Binder design against a Moraxella UPF0033 domain-containing protein

The target is a UPF0033 domain-containing protein from Moraxella, possibly one domain of it: MPTLCPTLIEQLDTPTLEFIHDNIKNAEDATISAFFDTRGMLCPMPLLKAKIALRSVADGESLYLVASDKNSQTDLVAFCQKNHMGVQTWQSGDAHNTENCFHFIITKIGAKKASV

The starting design is a 72-residue minibinder: GREIVLETPIVNGVARFELPPLPEGLYTLIIDLIDRNGRRRRLQMEVPSDVLEDELIVRDNAVIARVRFRLN

Predicted complex (target, then binder):
């Protein structure tokens, strides 16, 4: 189960922290140091926001990002592969909800981990 | 100048540009997406120079991307 860095916890309100916890409980271990909610944003904004957010993420740490754009899953995975970053992705959402929710945990791979 | 304006067709959800070398800094990025009926949608944000690449993934009904970026 992923964990959130204390500095990120300090920045987020309780409903957001509950949302994150409810959605990451089955994800593989990661240290999340940044969160960005891009739901309602149209392409290409989710990918651009992800690129900006990743500038503040240290090697071996992760960005948690949510999006509602159906193409974001393909685009963000391709971006991670091109840039040699780890990615976990899954979809959630109620069949009665008009908004799809796509989840991403994007991990910067440090040079030391690349040599395992 | 400090302002670059590029326009290109969107092919398979990708707009590809020939970016010149960019000075390091924070840019104002303006993207106009133009659909096949000529309707426009404008997006604007500030981005660091290392976020700007020579391609833009759009995944939209637009057929032309016009990109303007200016060093702040």
């Amino acid at each position: 189960m992923p964990t959130l860095c204390p500095t990120l916890i300090e920045q987020l309100d309780t409903p957001t922290l509950e949302f994150i916890h409810d959605n990451i409980k089955n994800a593989e271990d990661a240290t999340i140091s940044a969160f960005f909610d891009t739901r309602g944003m149209l392409c290409p904004m989710p990918l651009l926001k992800a690129k900006i957010a990743l500038r503040s993420v240290a090697d071996g740490e992760s960005l948690y990002l949510v999006a509602s754009d159906k193409n974001s899953q393909t685009d963000l995975v391709a971006f991670c592969q091109k840039n040699h970053m780890g990615v976990q992705t899954w979809q959630s959402g109620d069949a009665h909800n008009t908004e799809n929710c796509f989840h991403f945990i994007i991990t910067k791979i440090g040079a030391k981990k690349a040599s395992v | 100048g400090r302002e670059i304006v590029l326009e290109t067709p969107i092919v398979n959800g990708v707009a590809r540009f020939e970016l010149p070398p960019l000075p390091e800094g924070l840019y104002t990025l303006i993207i106009d997406l133009i659909d096949r009926n000529g309707r426009r949608r404008r997006l604007q944000m500030e981005v660091p120079s290392d976020v700007l690449e020579d391609e833009l993934i759009v995944r939209d009904n637009a057929v032309i991307a016009r990109v303007r970026f200016r060093l702040n």

All structures and binding effects here are computed rather than measured, and may be mistaken.

Candidate 1 makes p.Leu43His, p.Glu46Asp and p.Val47Lys in the binder's fourth strand. The starting design cannot be placed reliably on the target, so its residues have no known contacts. Prediction places the candidate below the start, which remains the best design so far. It finds no reliable pose either, and giving up hydrophobic side chains may be the cost.

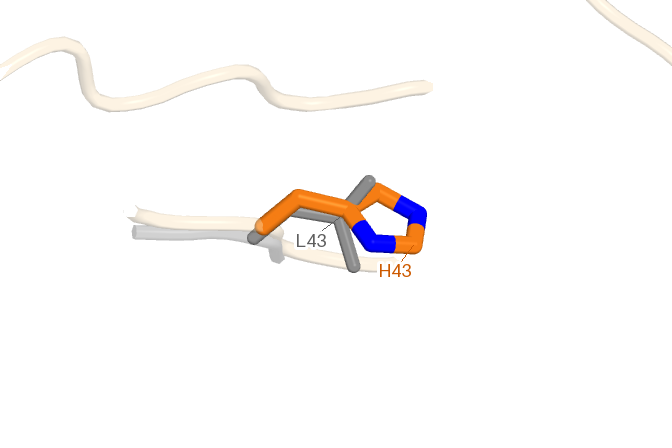
Close-up of p.Leu43His with the old binder overlaid on the new pose, old side chain gray and new orange; target residues, otherwise blue, are too distant to appear. Only one of the repeated predictions is pictured each time, with dashes for its possible hydrogen bonds; the text counts only contacts that most of the models share.

Candidate 2 combines p.Pro48Ala in strand 4 with p.Ile57Phe and p.Arg59Asn in strand 5, all without known partners. In terms of binding, these changes are predicted to make it inferior to the start. Its placement stays uncertain, so contacts cannot explain the loss.

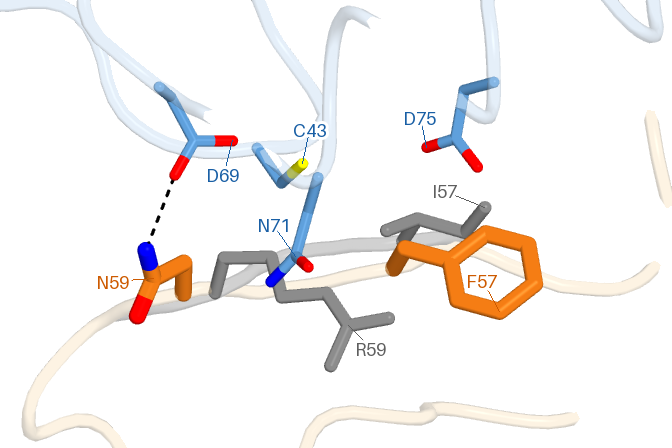
Overlay showing p.Arg59Asn and p.Ile57Phe with target Cys43, Asp69, Asn71 and Asp75.

Candidate 3 enlarges a strand 5 side chain through p.Val58Tyr. Set against the start, the variant is expected to bind about the same. Tyr58 rests on target Cys43 and Pro44, a plausible surface for a ring, but the contact brings no clear gain and the change is dropped.

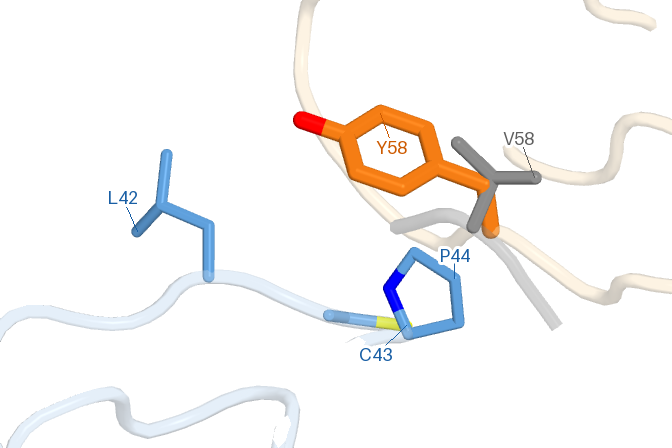
The p.Val58Tyr change with target Leu42, Cys43 and Pro44.

Candidate 4 has p.Leu43Arg in strand 4, p.Asp50Gly in the following loop and p.Leu56Arg in strand 5. Carrying these, the binder is essentially unchanged in predicted binding, and none is kept. Arg43 lies against target Leu42 and Met45 and hydrogen-bonds to the backbone of target Cys43, while Gly50 grazes target Arg55. Arg56 sits near target Lys51, where repulsion may cancel any benefit.

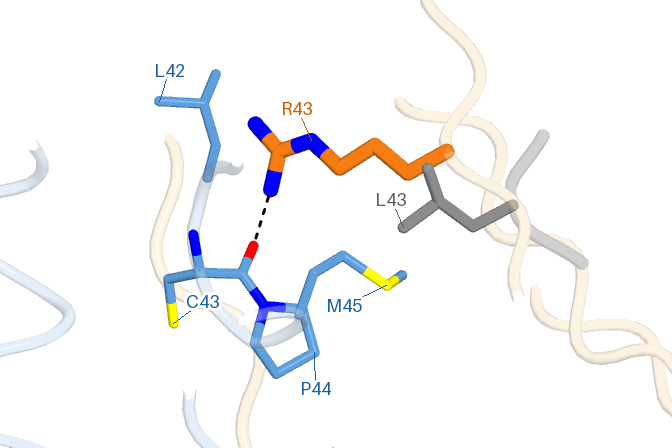
The p.Leu43Arg change with target Leu42, Cys43, Pro44 and Met45.

Candidate 5 brings p.Val47Ile to strand 4 and p.Val51Trp and p.Asp60Ile to loops. The modelled effect on the binder's hold: looser than at the start. No dependable pose emerges, suggesting that extra hydrophobic bulk is not enough.

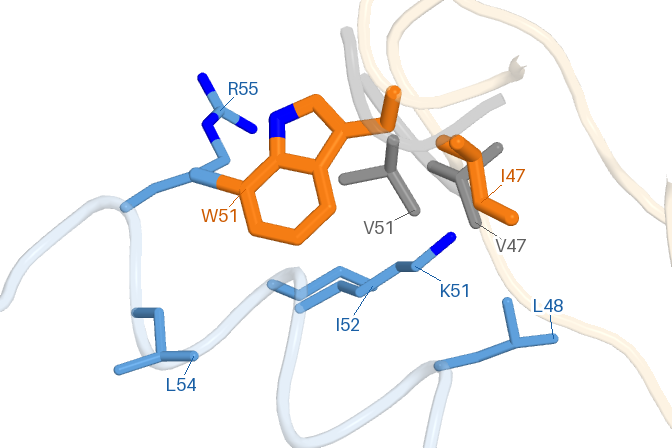
The p.Val51Trp and p.Val47Ile changes with target Leu48, Lys51, Ile52 and Arg55.

Candidate 6 makes p.Pro48Arg in strand 4, p.Glu53Gln in the loop and p.Ile57Val in strand 5. Prediction puts it roughly level with the start, which is retained. Val57 brushes target Cys43 and Pro44, and Gln53 has no lasting partner. Arg48 approaches target Arg55, probably an unhelpful pairing of positive charges.

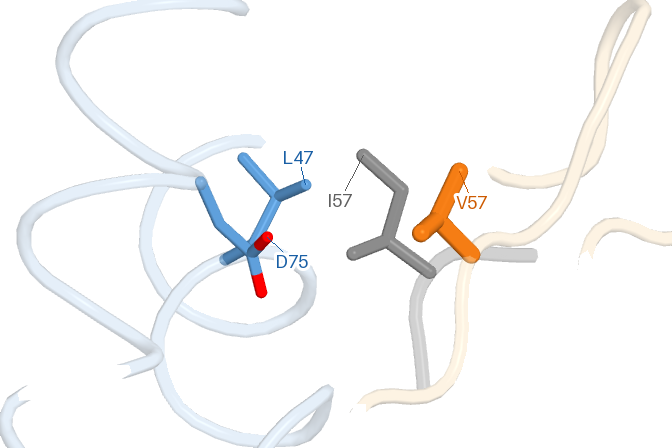
The p.Ile57Val change with target Leu47 and Asp75.

Candidate 7 alters only the loop, with p.Val51Gln. For binding, this is expected to leave it inferior to the start. Its pose is unresolved, so a preference for a compact nonpolar side chain here is only an inference.

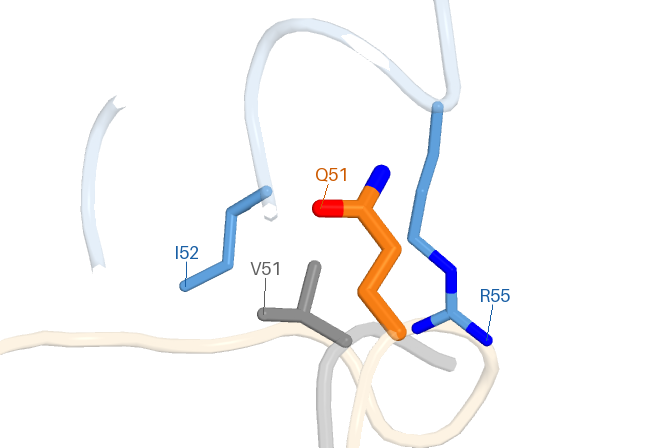
Overlay showing p.Val51Gln with target Ile52 and Arg55.

Candidate 8 spreads p.Leu6Glu, p.Arg41Asp and p.Ile57Thr over strands 1, 4 and 5. Variant and start are computed to bind about equally, so the start stays. Thr57 meets target Asp75, Asp41 skims target Leu42, and Glu6 makes no consistent contact. These small polar side chains may bury too little surface to help.

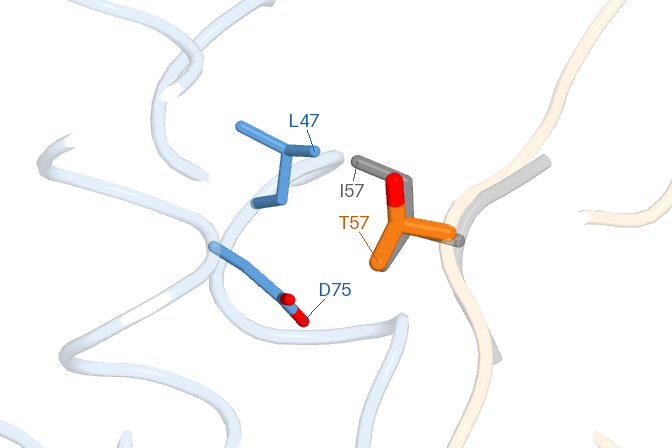
The p.Ile57Thr change with target Leu47 and Asp75.

Candidate 9 puts a charge on strand 4 with p.Met45Arg. Carrying it, the binder is impaired in predicted binding relative to the start. There is no trustworthy pose to inspect, but the position may need a nonpolar side chain.

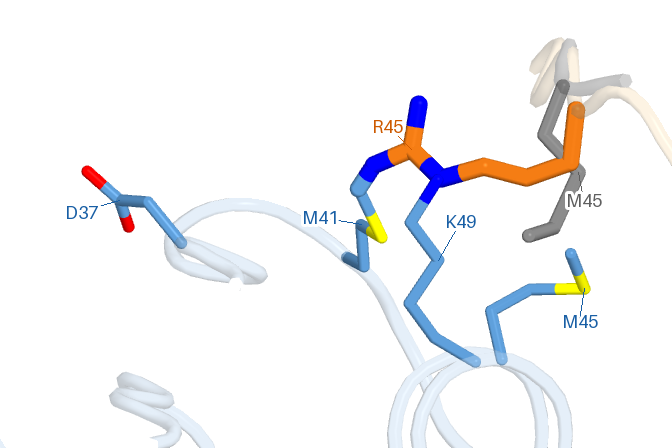
Overlay showing p.Met45Arg with target Asp37, Met41, Met45 and Lys49.

Candidate 10 takes the strand 4 change p.Pro48Ala alone. The predicted effect is a looser hold than the start has. The pose remains undefined, leaving the loss of proline's rigidity or nonpolar surface as possible causes.

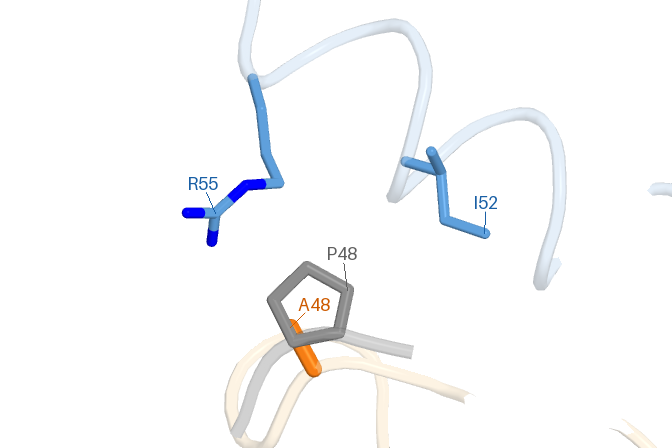
The p.Pro48Ala change with target Ile52 and Arg55.

Candidate 11 joins p.Asp50Met in the loop to p.Leu56Glu and p.Arg59Lys in strand 5. Computation ranks it below the start. With no settled pose, the loss cannot be traced to any one change.

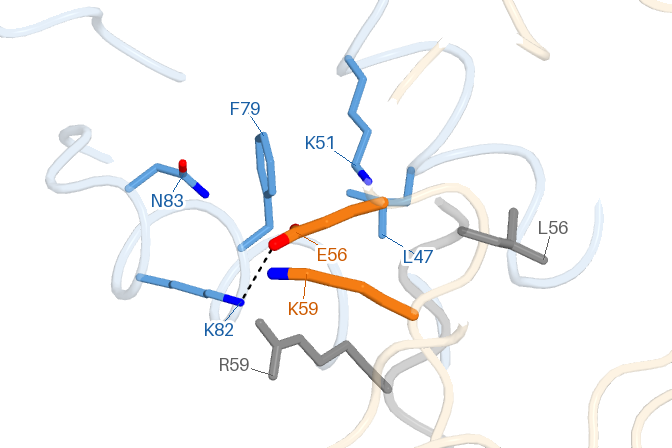
Overlay showing p.Arg59Lys and p.Leu56Glu with target Leu47, Lys51, Phe79 and Lys82.

Candidate 12 places an aromatic ring in the loop through p.Val51Tyr. In terms of binding, it is modelled as inferior to the start. It has no reliable placement, though the result fits the idea that position 51 prefers something compact and aliphatic.

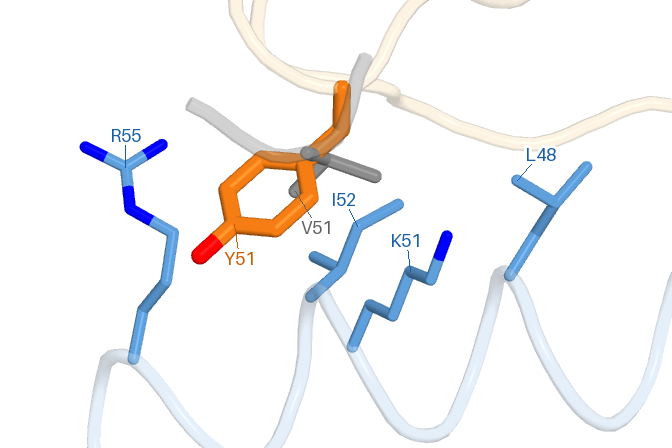
The p.Val51Tyr change with target Leu48, Lys51, Ile52 and Arg55.

Candidate 13 combines p.Leu29Trp in strand 3, p.Val51Gln in the loop and p.Ile57Tyr in strand 5. Versus the start, the variant is predicted to bind more weakly. Its contacts are unknown, but Gln51, unfavorable on its own, may contribute.

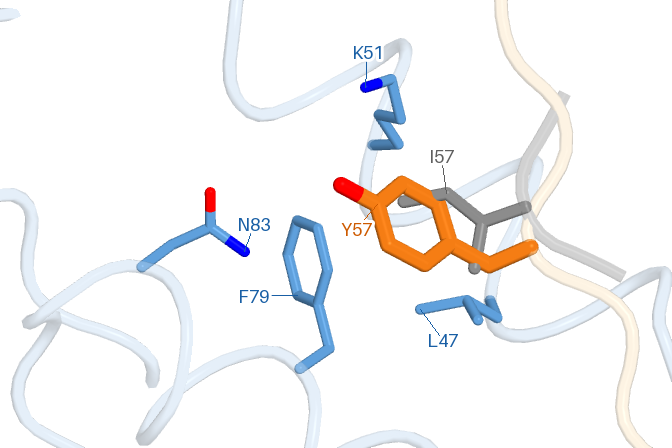
Overlay showing p.Ile57Tyr with target Leu47, Lys51, Phe79 and Asn83.

Candidate 14 makes p.Met45Trp in strand 4, where the methionine has no assignable contacts. Carrying it, the binder is greatly improved in predicted binding and becomes the best design so far. Trp45 settles against Met45 and Leu48 on a target helix. The broad indole ring probably anchors the binder on this hydrophobic patch, which would also explain why a charged arginine fares poorly.

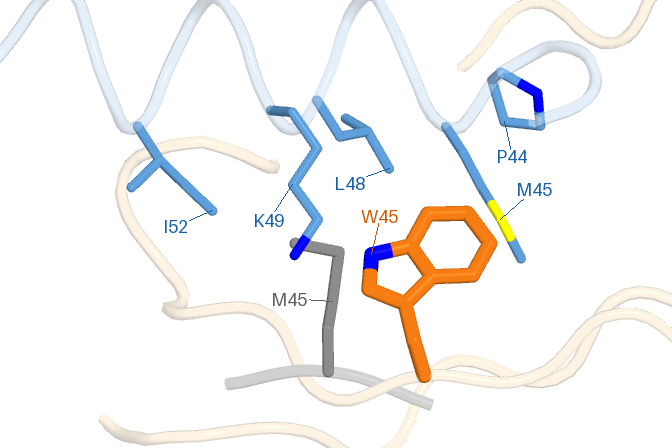
The p.Met45Trp change with target Pro44, Met45, Leu48, Lys49 and Ile52.

Candidate 15 builds on that design with the reversion p.Trp45Met, plus p.Val58Ile in strand 5 and p.Asn61Glu in a loop. Beforehand, Trp45 lies on target Met45 and Leu48, Val58 only grazes target Cys43, and Asn61 has no stable partner. The computed effect on the hold: tighter, so all three changes are carried forward.

The binder's Met45 covers target Met45, Leu48 and Lys49, Ile58 presses on target Pro44, and Glu61 finds no regular contact. Binder Leu43 gains contact with target Leu42, while binder Asp54 loses a salt bridge to target Lys82. The start also has Met45, so its advantage over that design must involve Ile58, Glu61 or both. Isoleucine's extra nonpolar reach is the likelier explanation, but no candidate isolates it.

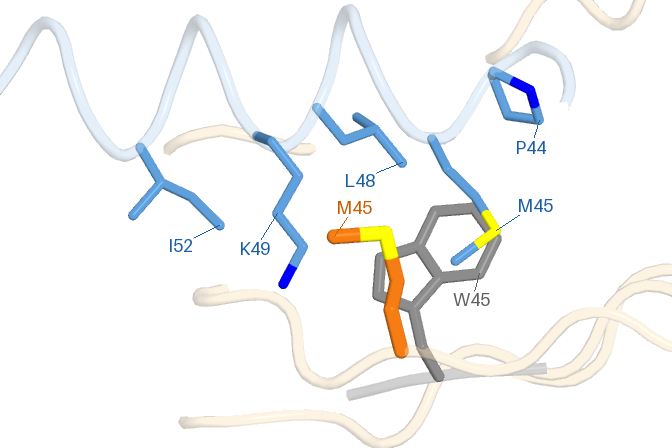
The p.Trp45Met change with target Pro44, Met45, Leu48, Lys49 and Ile52.

Candidate 16 makes the loop changes p.Glu53His, p.Asp54Gly and p.Asp60Asn. Glu53 lightly contacts target Lys51, Asp60 does the same with target Asn71, and Asp54 has no persistent partner. Prediction places the candidate above the best design so far, which it replaces.

Asn60 just reaches target Leu42 and Asn71, and neither His53 nor Gly54 holds a contact, so the new side chains do not directly explain the gain. Elsewhere, binder Ile31 now meets target Met45 and binder Asp50 meets target Arg55, although binder Val51 loses a backbone hydrogen bond to target Lys51. The altered loops may let the binder seat itself differently.

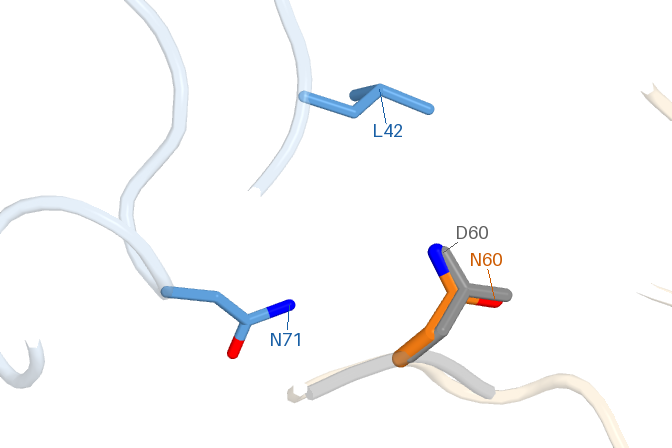
The p.Asp60Asn change with target Leu42 and Asn71.

Candidate 17 introduces p.Leu33Lys, p.Gln44Ala and p.Ile58Glu in strands 3, 4 and 5. Leu33 has no consistent contact, Gln44 skims target Met45, and Ile58 sits on target Pro44. These changes are predicted to make binding far inferior to that of the best design so far, and are discarded. Glu58 only brushes target Cys43 and Pro44, while Lys33 grazes target Cys43 and Ala44 target Met45. Binder Arg59 also loses its packing against target Cys43. A carboxylate probably suits the nonpolar proline ring poorly, though the other changes may share the blame.

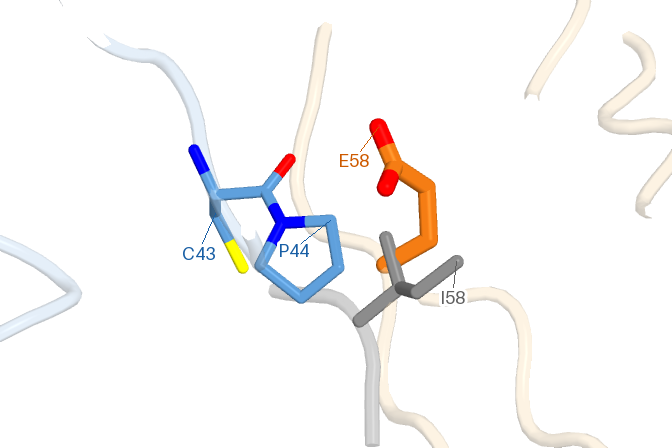
The p.Ile58Glu change with target Cys43 and Pro44.

Candidate 18 makes p.Val51Ile, p.Glu61Asn and p.Asn72Gln, all outside the strands. Val51 rests on target Lys51 and Ile52, Glu61 by now skims target Asn71, and Asn72 has no lasting partner. The variant and the best design so far are expected to bind about the same, so it is not adopted. Ile51 keeps valine's contacts and adds target Leu48, while Asn61 and Gln72 engage nothing steadily. A slightly larger aliphatic side chain thus seems tolerated, without evident benefit.

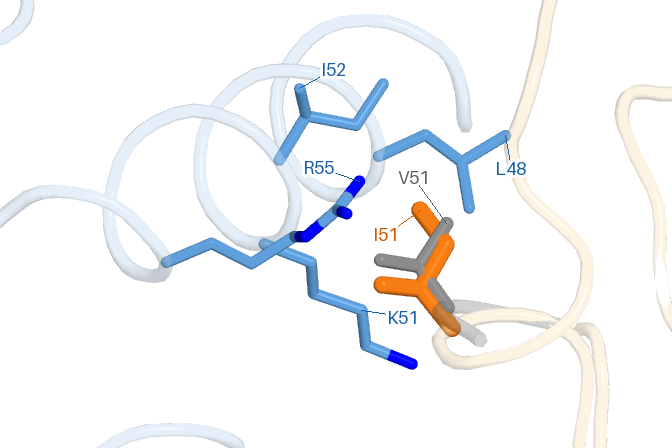
The p.Val51Ile change with target Leu48, Lys51, Ile52 and Arg55.

Candidate 19 has p.Met45Tyr in strand 4 and p.Ile57Met and p.Arg59Asn in strand 5. Binder Met45 spans target Met45, Leu48 and Lys49, and Ile57 brushes target Cys43, Pro44 and Asp75. Arg59 lies along target Cys43, Asn71 and Thr74, with a backbone hydrogen bond to that Asn71 and a salt bridge to target Asp75. Carrying the changes, the binder is severely impaired in predicted binding relative to the best design so far.

Tyr45 retains only target Met45, which binder Ile31 and Leu43 no longer pack against. Met57 leans on target Asp75. Asn59 keeps the contacts with target Asn71, but loses target Cys43 and Thr74 and trades the salt bridge for a hydrogen bond. Poorer hydrophobic packing and the loss of arginine's length and charge plausibly both matter.

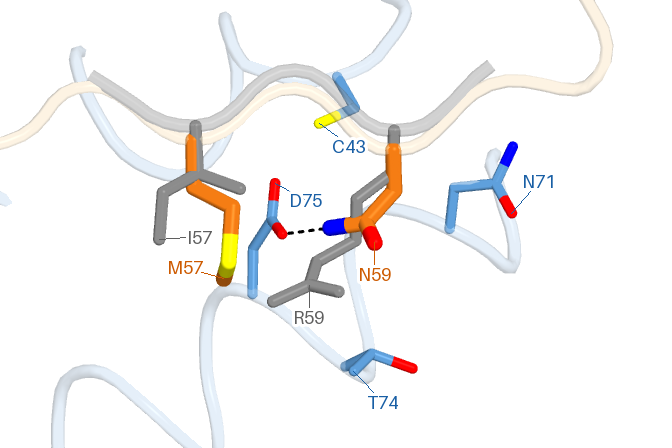
The p.Arg59Asn and p.Ile57Met changes with target Cys43, Asn71, Thr74 and Asp75.

The best design overall is candidate 16, which has a confidently modelled interface and is predicted to bind far better than the start. It differs from the start by p.Glu53His, p.Asp54Gly, p.Val58Ile, p.Asp60Asn and p.Asn61Glu.

Its sequence is: GREIVLETPIVNGVARFELPPLPEGLYTLIIDLIDRNGRRRRLQMEVPSDVLHGELIIRNEAVIARVRFRLN

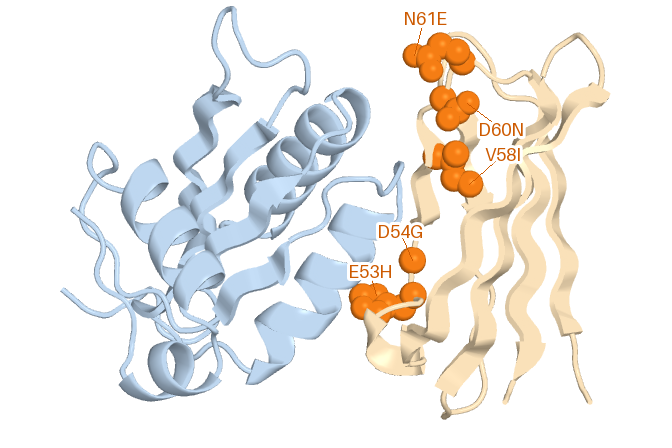
The whole final complex, target pale blue and binder pale orange, with side chains that differ from the start as orange spheres.

The predictions favor a nonpolar face over target Leu42, Pro44, Met45 and Leu48. Binder position 45 suits a large hydrophobic residue: tryptophan in the starting background, or methionine alongside Ile58 and Glu61. Binder Ile31, Leu56 and Ile58 gather on target Pro44, Ile31 and Leu43 cover target Met45, and Arg41 and Leu43 meet target Leu42. Binder Pro48 and a compact aliphatic residue at 51, valine or isoleucine, suit the surface around target Ile52.

Around this patch, the predictions favor complementary charges, with binder Asp50 facing target Arg55 and the long Arg59 reaching target Asp75. They disfavor arginine at binder position 45, alanine at 48, and glutamine or tyrosine at 51. Less certainly, because the evidence comes from combined changes, they argue against glutamate at 58, tyrosine at 45, shortening Arg59, and positive charges at 48 or 56 beside target Arg55 and Lys51.